# Side-chain swaps in a minibinder against a probable L-asparaginase

The target was the probable L-asparaginase (ansA) of Deinococcus radiodurans.

Target sequence: MPASLPRLALIHTGGTIASRPSPDGRGLTPQTPPALPGLEGVQVSEHQPFNLPSPHVTPAHMQQLAHLIEQLAGGHDAVVVTHGTDTLEETAFFLHLCLPAGLPVVLTGSMRHAEEVSWDGPGNLLDAAQVALCPQTAGRGPLVVFGGDIFDARTVTKVHTSAVDAFGGYPGPIGRIDRTAAGPQVHYFARPEPRPTFRPVTLERRVEILYAYAGWQGEGYAGALERADGLVIAALGTGNLPPELLPLIAATDKPVVLATRTHAGPILPVYGYAGGGATLVEAGAIPASFLNAHKARLLLLVLLNLGASREDIRRVFTQGVF

Starting binder sequence: SKVTIELRVDSPEEARKILWEIFELALKYGAEVEFYIENGKVTFTIEVNDPEEAERIAEEIKKLAEELGLKVEVEVREKE

Co-folded model of the target and the binder:
Amino acid sequence: MPASLPRLALIHTGGTIASRPSPDGRGLTPQTPPALPGLEGVQVSEHQPFNLPSPHVTPAHMQQLAHLIEQLAGGHDAVVVTHGTDTLEETAFFLHLCLPAGLPVVLTGSMRHAEEVSWDGPGNLLDAAQVALCPQTAGRGPLVVFGGDIFDARTVTKVHTSAVDAFGGYPGPIGRIDRTAAGPQVHYFARPEPRPTFRPVTLERRVEILYAYAGWQGEGYAGALERADGLVIAALGTGNLPPELLPLIAATDKPVVLATRTHAGPILPVYGYAGGGATLVEAGAIPASFLNAHKARLLLLVLLNLGASREDIRRVFTQGVF
Amino acid sequence: SKVTIELRVDSPEEARKILWEIFELALKYGAEVEFYIENGKVTFTIEVNDPEEAERIAEEIKKLAEELGLKVEVEVREKE
Repeated sequence: MPASLPRLALIHTGGTIASRPSPDGRGLTPQTPPALPGLEGVQVSEHQPFNLPSPHVTPAHMQQLAHLIEQLAGGHDAVVVTHGTDTLEETAFFLHLCLPAGLPVVLTGSMRHAEEVSWDGPGNLLDAAQVALCPQTAGRGPLVVFGGDIFDARTVTKVHTSAVDAFGGYPGPIGRIDRTAAGPQVHYFARPEPRPTFRPVTLERRVEILYAYAGWQGEGYAGALERADGLVIAALGTGNLPPELLPLIAATDKPVVLATRTHAGPILPVYGYAGGGATLVEAGAIPASFLNAHKARLLLLVLLNLGASREDIRRVFTQGVF
Repeated sequence: SKVTIELRVDSPEEARKILWEIFELALKYGAEVEFYIENGKVTFTIEVNDPEEAERIAEEIKKLAEELGLKVEVEVREKE
């Protein structure tokens, strides 16, 4: 009898889900995560391209992970990635940009380690695997599953430093997984939509982020612009900056992407005072739409490494072609 | 057995402005929320068991949309 069991690739990259207290009491050390909770009738392969706390993960590691997932695609029906939570949303977004949407890829992690009461690792891992194998997940691109919520990689972000339900974002989850007497139930709130796949060969371009604050007069802007191929500014509110930034942005042909330091909401360039978002966009700034600053940085990085013109970059961000 | 409130919004950009408020409102009433994006428009569907709750939810949605400056269509339908 042919065994046409579902084939799941489980890729470990590190984080608290893969950590436990050291025997000498000096904090958490990397360890093998727990075995995948009982998934009857699923063939599981395990991989570990790197084992890092998420603050140590770089775009080069994200590209390495994308290449591994592409290598595994021919032999698997779905992929689950365990990842530390501090940069999980960046890896998820990079994979969203750089992998085709067909193969389900679900990222998860934990806020607690295996020796804590009510640790969340096994539940998140089982949820991720069940979402990844759900037929409705196909075509959605990489997802983040955490605490039963299913998040789009473009919008998910860590919104709390320590709470077990640490992930959220604007506009919120795109689905849920719940357990019933009849088994797990996966429900999506939206249909998948087509999007391009970006395939940079290298990631050698440089994108820096600047953070706006009350009284900022552009300190650091000239130096960052000199070092970088493009900038992201985490601006105020709907995309406003102090007036000193307006002539500086007007004076460069390098892409300057305008994100917000606000927790949620898109860039809305509606204010006409000097440094208001409308004036900044008129001067050439590129609104990041709903992407936060570090996701906008990743998109800009990928586009620059593809040799995209400033006008192409503006079109991708403003038309949401990602 | 259920009553459905449909909220239609002209774009994903406008829908994002009210999304959290809709989820919070649904939590207040113990209601389930679904949404769909088709042809650039967004429809939220909220289900409750009580027609009087559905009318209150619809009125709160209209108030929220007005406070946020959004153009929305709200419709209440009985499923049976």

All structures and outcomes below were computed with a structural model, and none was measured.

## Design 1: F23I+E24F+L27Y+E38R

With F23I+E24F+L27Y+E38R, predicted binding was far stronger than for the starting binder, which had no reliable placement on the target. On the binder's first helix, I23 now rested against target P196, and F24 lay against target R315, V316 and V321. Binder Y27 touched target V321 and hydrogen-bonded to the backbone of Q319. R38, on the second strand, made no lasting contact.

Replacing a charged glutamate with an aromatic ring plausibly suited the target's two valines, although the swaps came together and none could take sole credit. This design became the parent sequence.

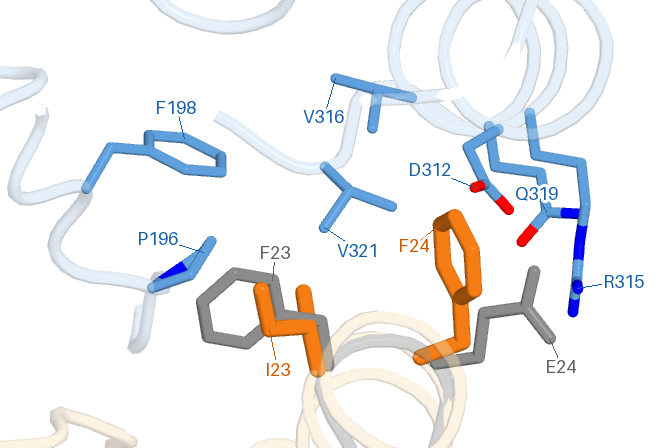
F23I and E24F near target P196, R315, V316 and V321, with the old binder laid onto the new pose, old side chains in gray, new ones in orange and target residues in blue. The close-ups each come from a single predicted structure, whose polar contacts are dashed; some don't hold up in repeat predictions, and the text doesn't count them.

## Design 2: I23L+F24Y+Y27M

I23L+F24Y+Y27M was predicted to impair binding severely. These helix positions had met target P196, R315, V316, Q319 and V321, but the binder now lacked a dependable pose. Leucine changed the branching at 23, tyrosine added a hydroxyl near the valines, and methionine removed a ring and its hydrogen-bonding group. Any of these could have spoiled the fit, and none was kept.

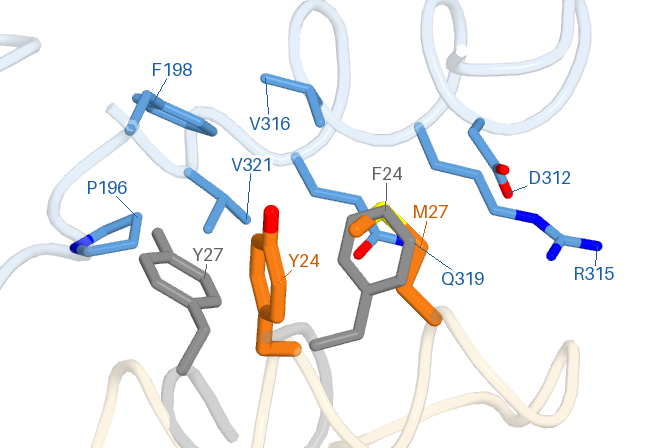
F24Y and Y27M with target P196, R315, V316, Q319 and V321.

## Design 3: K17R+K71E

The K17R+K71E design was expected to be a much weaker binder and was dropped. Neither binder K17, on the first helix, nor K71, in a loop, had touched the target consistently, yet the variant could not be placed with confidence. The contacts did not explain this loss.

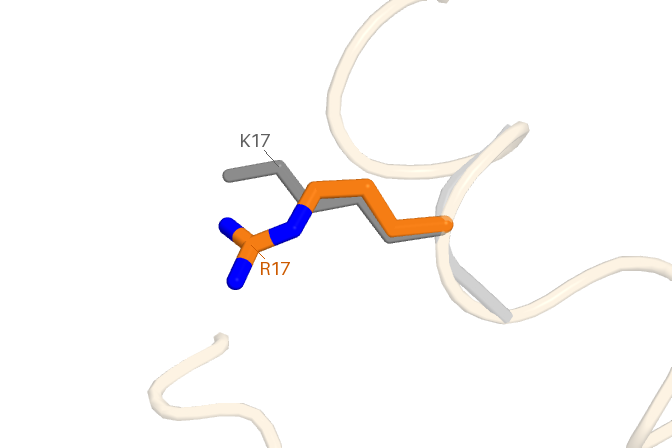
K17R, with the old binder laid onto the new pose and no target residue close enough to draw.

## Design 4: E34Q

E34Q was predicted to improve binding and entered the parent sequence. On the binder's second strand, glutamate had formed a salt bridge with target R199, and glutamine hydrogen-bonded to the same residue. The two side chains have similar reach, so a neutral amide apparently sufficed here, though the contacts did not show why it was preferred.

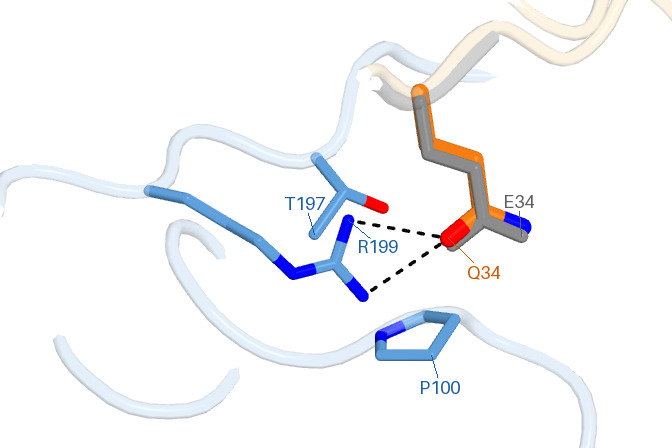
E34Q beside target P100, T197 and R199.

## Design 5: Q34W

Q34W was predicted to be highly damaging. Binder Q34 had hydrogen-bonded to target R199, whereas with tryptophan no convincing complex emerged. The bulky, rigid indole probably fitted poorly where a slender polar side chain had reached the arginine. The parent sequence retained Q34.

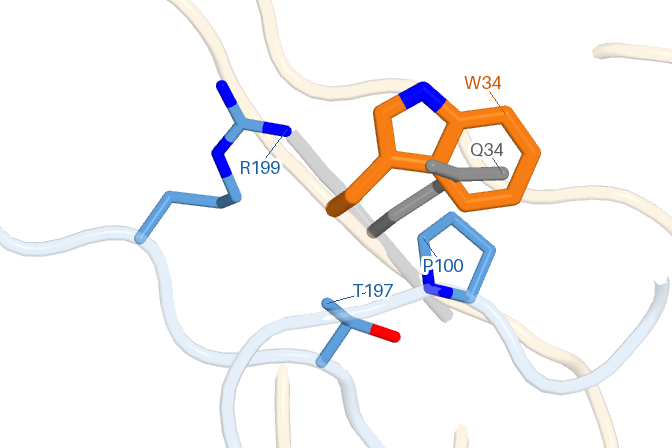
Q34W beside target P100, T197 and R199.

## Design 6: K17R

Predicted binding was weaker with K17R alone, so lysine stayed. Neither side chain made a persistent target contact, but the interface shifted elsewhere. Binder I23 and V33 lost contact with target P196, and binder Y27 gave up its hydrogen bond to the target Q319 backbone while coming against P196. Binder E32 gained a contact with target P100 and a hydrogen bond to T197. The gains apparently did not offset the losses, and how the swap caused the shift was unclear.

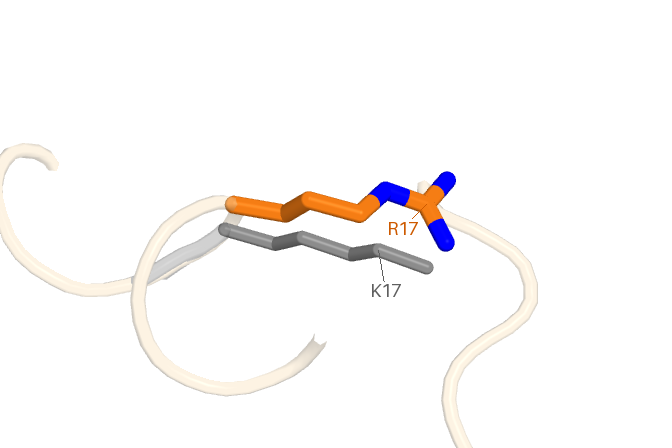
K17R, with no target residue near enough to show.

## Design 7: I23F+Q34E+F35V

I23F+Q34E+F35V gave much weaker predicted binding and was discarded. In the parent sequence, I23 had touched target P196 and Q34 had hydrogen-bonded to target R199. Binder F35, on the second strand, had leaned on target L306 and made a backbone hydrogen bond to R199. The variant had no trustworthy pose. Because E34 had been compatible with a pose earlier, extra bulk at 23 or lost bulk at 35 seemed the likelier cause.

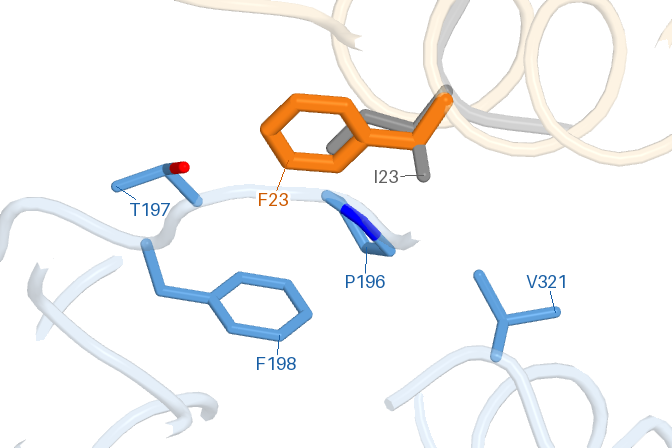
I23F with target P196, T197, F198 and V321.

## Design 8: L19F+Q34E+F35I

L19F+Q34E+F35I was predicted to impair binding greatly, and the parent sequence stood. Binder L19, on the first helix, had made no regular contact, while Q34 and F35 had engaged target R199 and L306. Afterward, the binder's placement was uncertain. Both designs with a smaller, branched residue at 35 had fared badly, suggesting that the ring mattered, although neither isolated that swap.

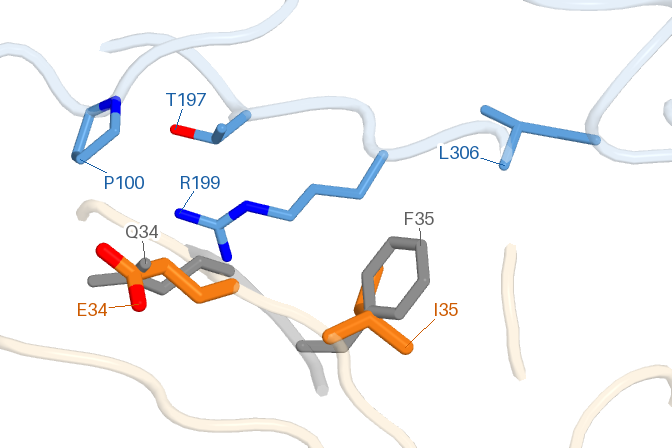
Q34E and F35I with target P100, T197, R199 and L306.

## Design 9: L7F+Y27W+Q34E

The L7F+Y27W+Q34E design was expected to be a stronger binder and became the parent sequence. Binder Y27 had touched target V321 and hydrogen-bonded to the Q319 backbone. W27 lacked that bond but spread across target P196, G320 and V321. Binder E34 restored the salt bridge to target R199, and binder F35 gained a contact with target F198. Position 7, on the first strand, had no steady contact before or after.

The broader indole may have covered this largely nonpolar patch better, but its contribution could not be separated from those of the other swaps.

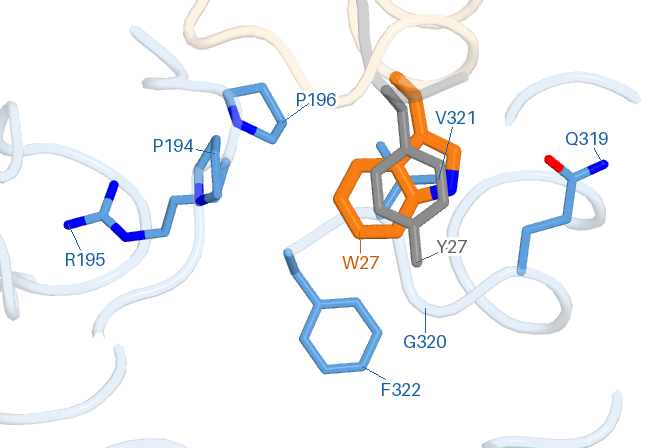
Y27W among target residues including P196, Q319, G320 and V321.

## Design 10: E34Q+T43V

E34Q+T43V was predicted to be damaging and was not kept. At binder position 34, the salt bridge to target R199 became a hydrogen bond, and binder F35 lost its contact with target F198. Position 43, on the third strand, made no lasting contact in either form. Since E34Q had helped in design 4, either its effect depended on the surrounding sequence or T43V carried the cost.

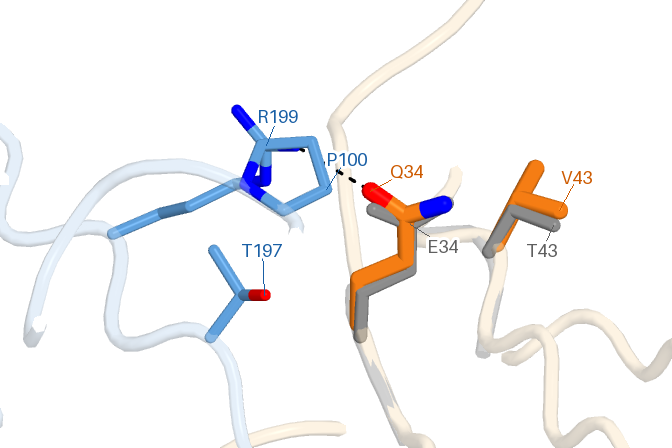
E34Q and T43V, shown with target P100, T197 and R199.

## Design 11: F7L+I23L+F24Y

Predicted binding was far weaker with F7L+I23L+F24Y, which was set aside. Binder I23 had contacted target P196 and F198, and binder F24 had contacted target D312, R315, V316 and V321, while F7 had no regular partner. No reliable pose remained. Design 2 had shared I23L+F24Y, pointing to that pair without showing which swap mattered more.

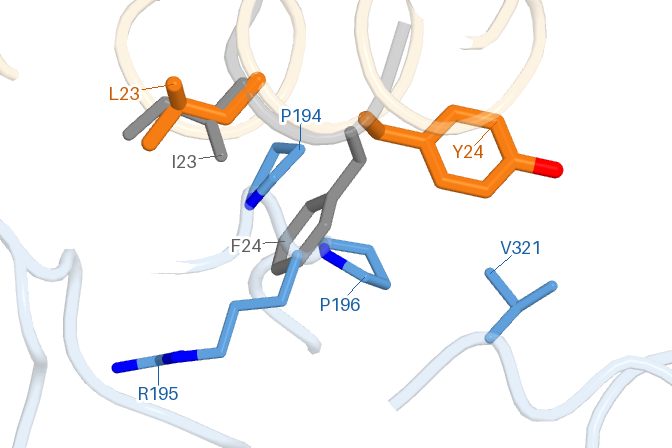
F24Y and I23L with target P194, R195, P196 and V321, the old binder laid onto the new pose.

## Design 12: V42I+E47R

V42I+E47R was predicted to be tolerated, with binding essentially unchanged, and was not adopted. Neither third-strand position engaged the target steadily before or after. Elsewhere, binder R16 gained a contact with target G307 and a salt bridge to D312, and binder W27 reached target R195. Binder I23 and F35 lost contact with target F198, as did binder E32 with target P194. These changes may have roughly cancelled.

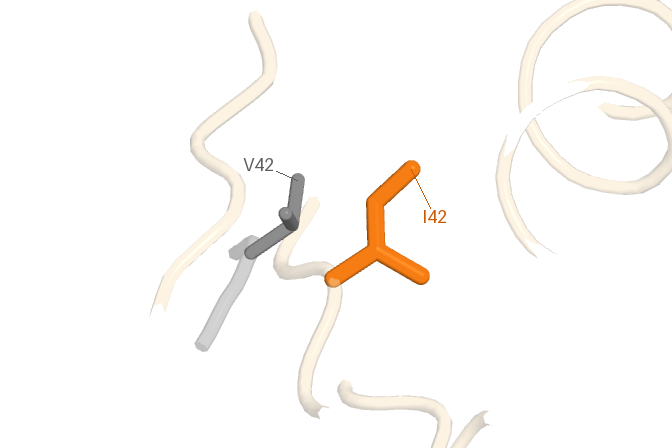
V42I, with no target residue within drawing range.

## Design 13: F24V

F24V was predicted to impair binding sharply, so phenylalanine stayed. Its ring had spanned target D312, R315, V316 and V321, whereas valine left the binder without a credible pose. This single swap suggested that hydrophobicity alone was insufficient at 24, and that the ring's reach and broad surface were needed too.

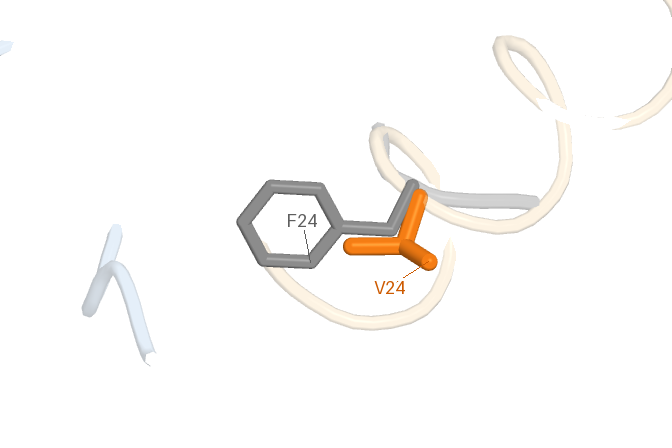
F24V, with the old binder laid onto the new pose and no target residue near enough to draw.

## Design 14: E6T

E6T left predicted binding about the same and was not carried forward. Neither residue at this first-strand position contacted the target consistently, which probably explained the tolerance. Binder R16 gained a hydrogen bond to the backbone of target G307, while binder F35 lost its contacts with target F198 and L306.

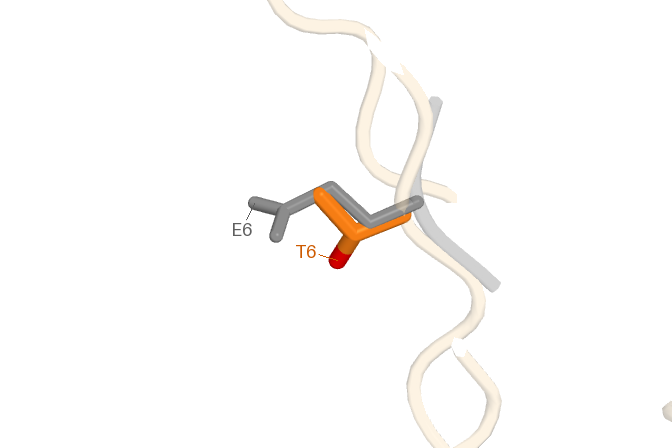
E6T, with no target residue close enough to show.

## The final sequence

Design 9 was the best overall, differing from the start by L7F+F23I+E24F+L27W+E38R. It was expected to be a far stronger binder than the start, although confidence in its predicted interface was only moderate.

Final binder sequence: SKVTIEFRVDSPEEARKILWEIIFLAWKYGAEVEFYIRNGKVTFTIEVNDPEEAERIAEEIKKLAEELGLKVEVEVREKE

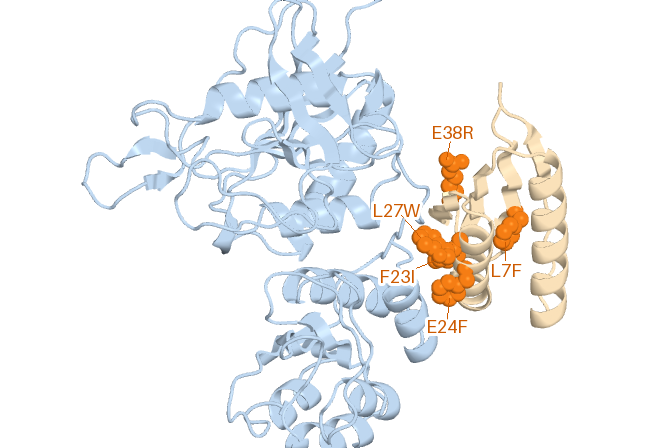
The whole final complex, with the target in pale blue, the binder in pale orange and side chains that differ from the start as orange spheres.

## What the predictions favored

The predictions favored a hydrophobic, largely aromatic face on the binder's first helix. W20, which was never varied, lay against target F198, L303, L306, A308, D312 and V316. The favored face also had isoleucine at 23 against target P196 and F198, phenylalanine at 24 against target D312, R315, V316 and V321, and tryptophan at 27 over target P196, G320 and V321. Only F24 was supported by a single swap.

The second strand supplied the rest. Binder E32 touched target P194, while binder V33 touched target P196 and formed a backbone-to-backbone hydrogen bond with T197. Position 34 suited a slender polar partner for target R199, either glutamate or glutamine. Phenylalanine at 35 met target F198 and L306, and its backbone hydrogen-bonded to R199.

The predictions argued against valine at 24, tryptophan at 34 and arginine at 17, even though 17 lay outside the contact surface. Less directly, combined swaps argued against I23L+F24Y and against smaller, branched side chains at 35.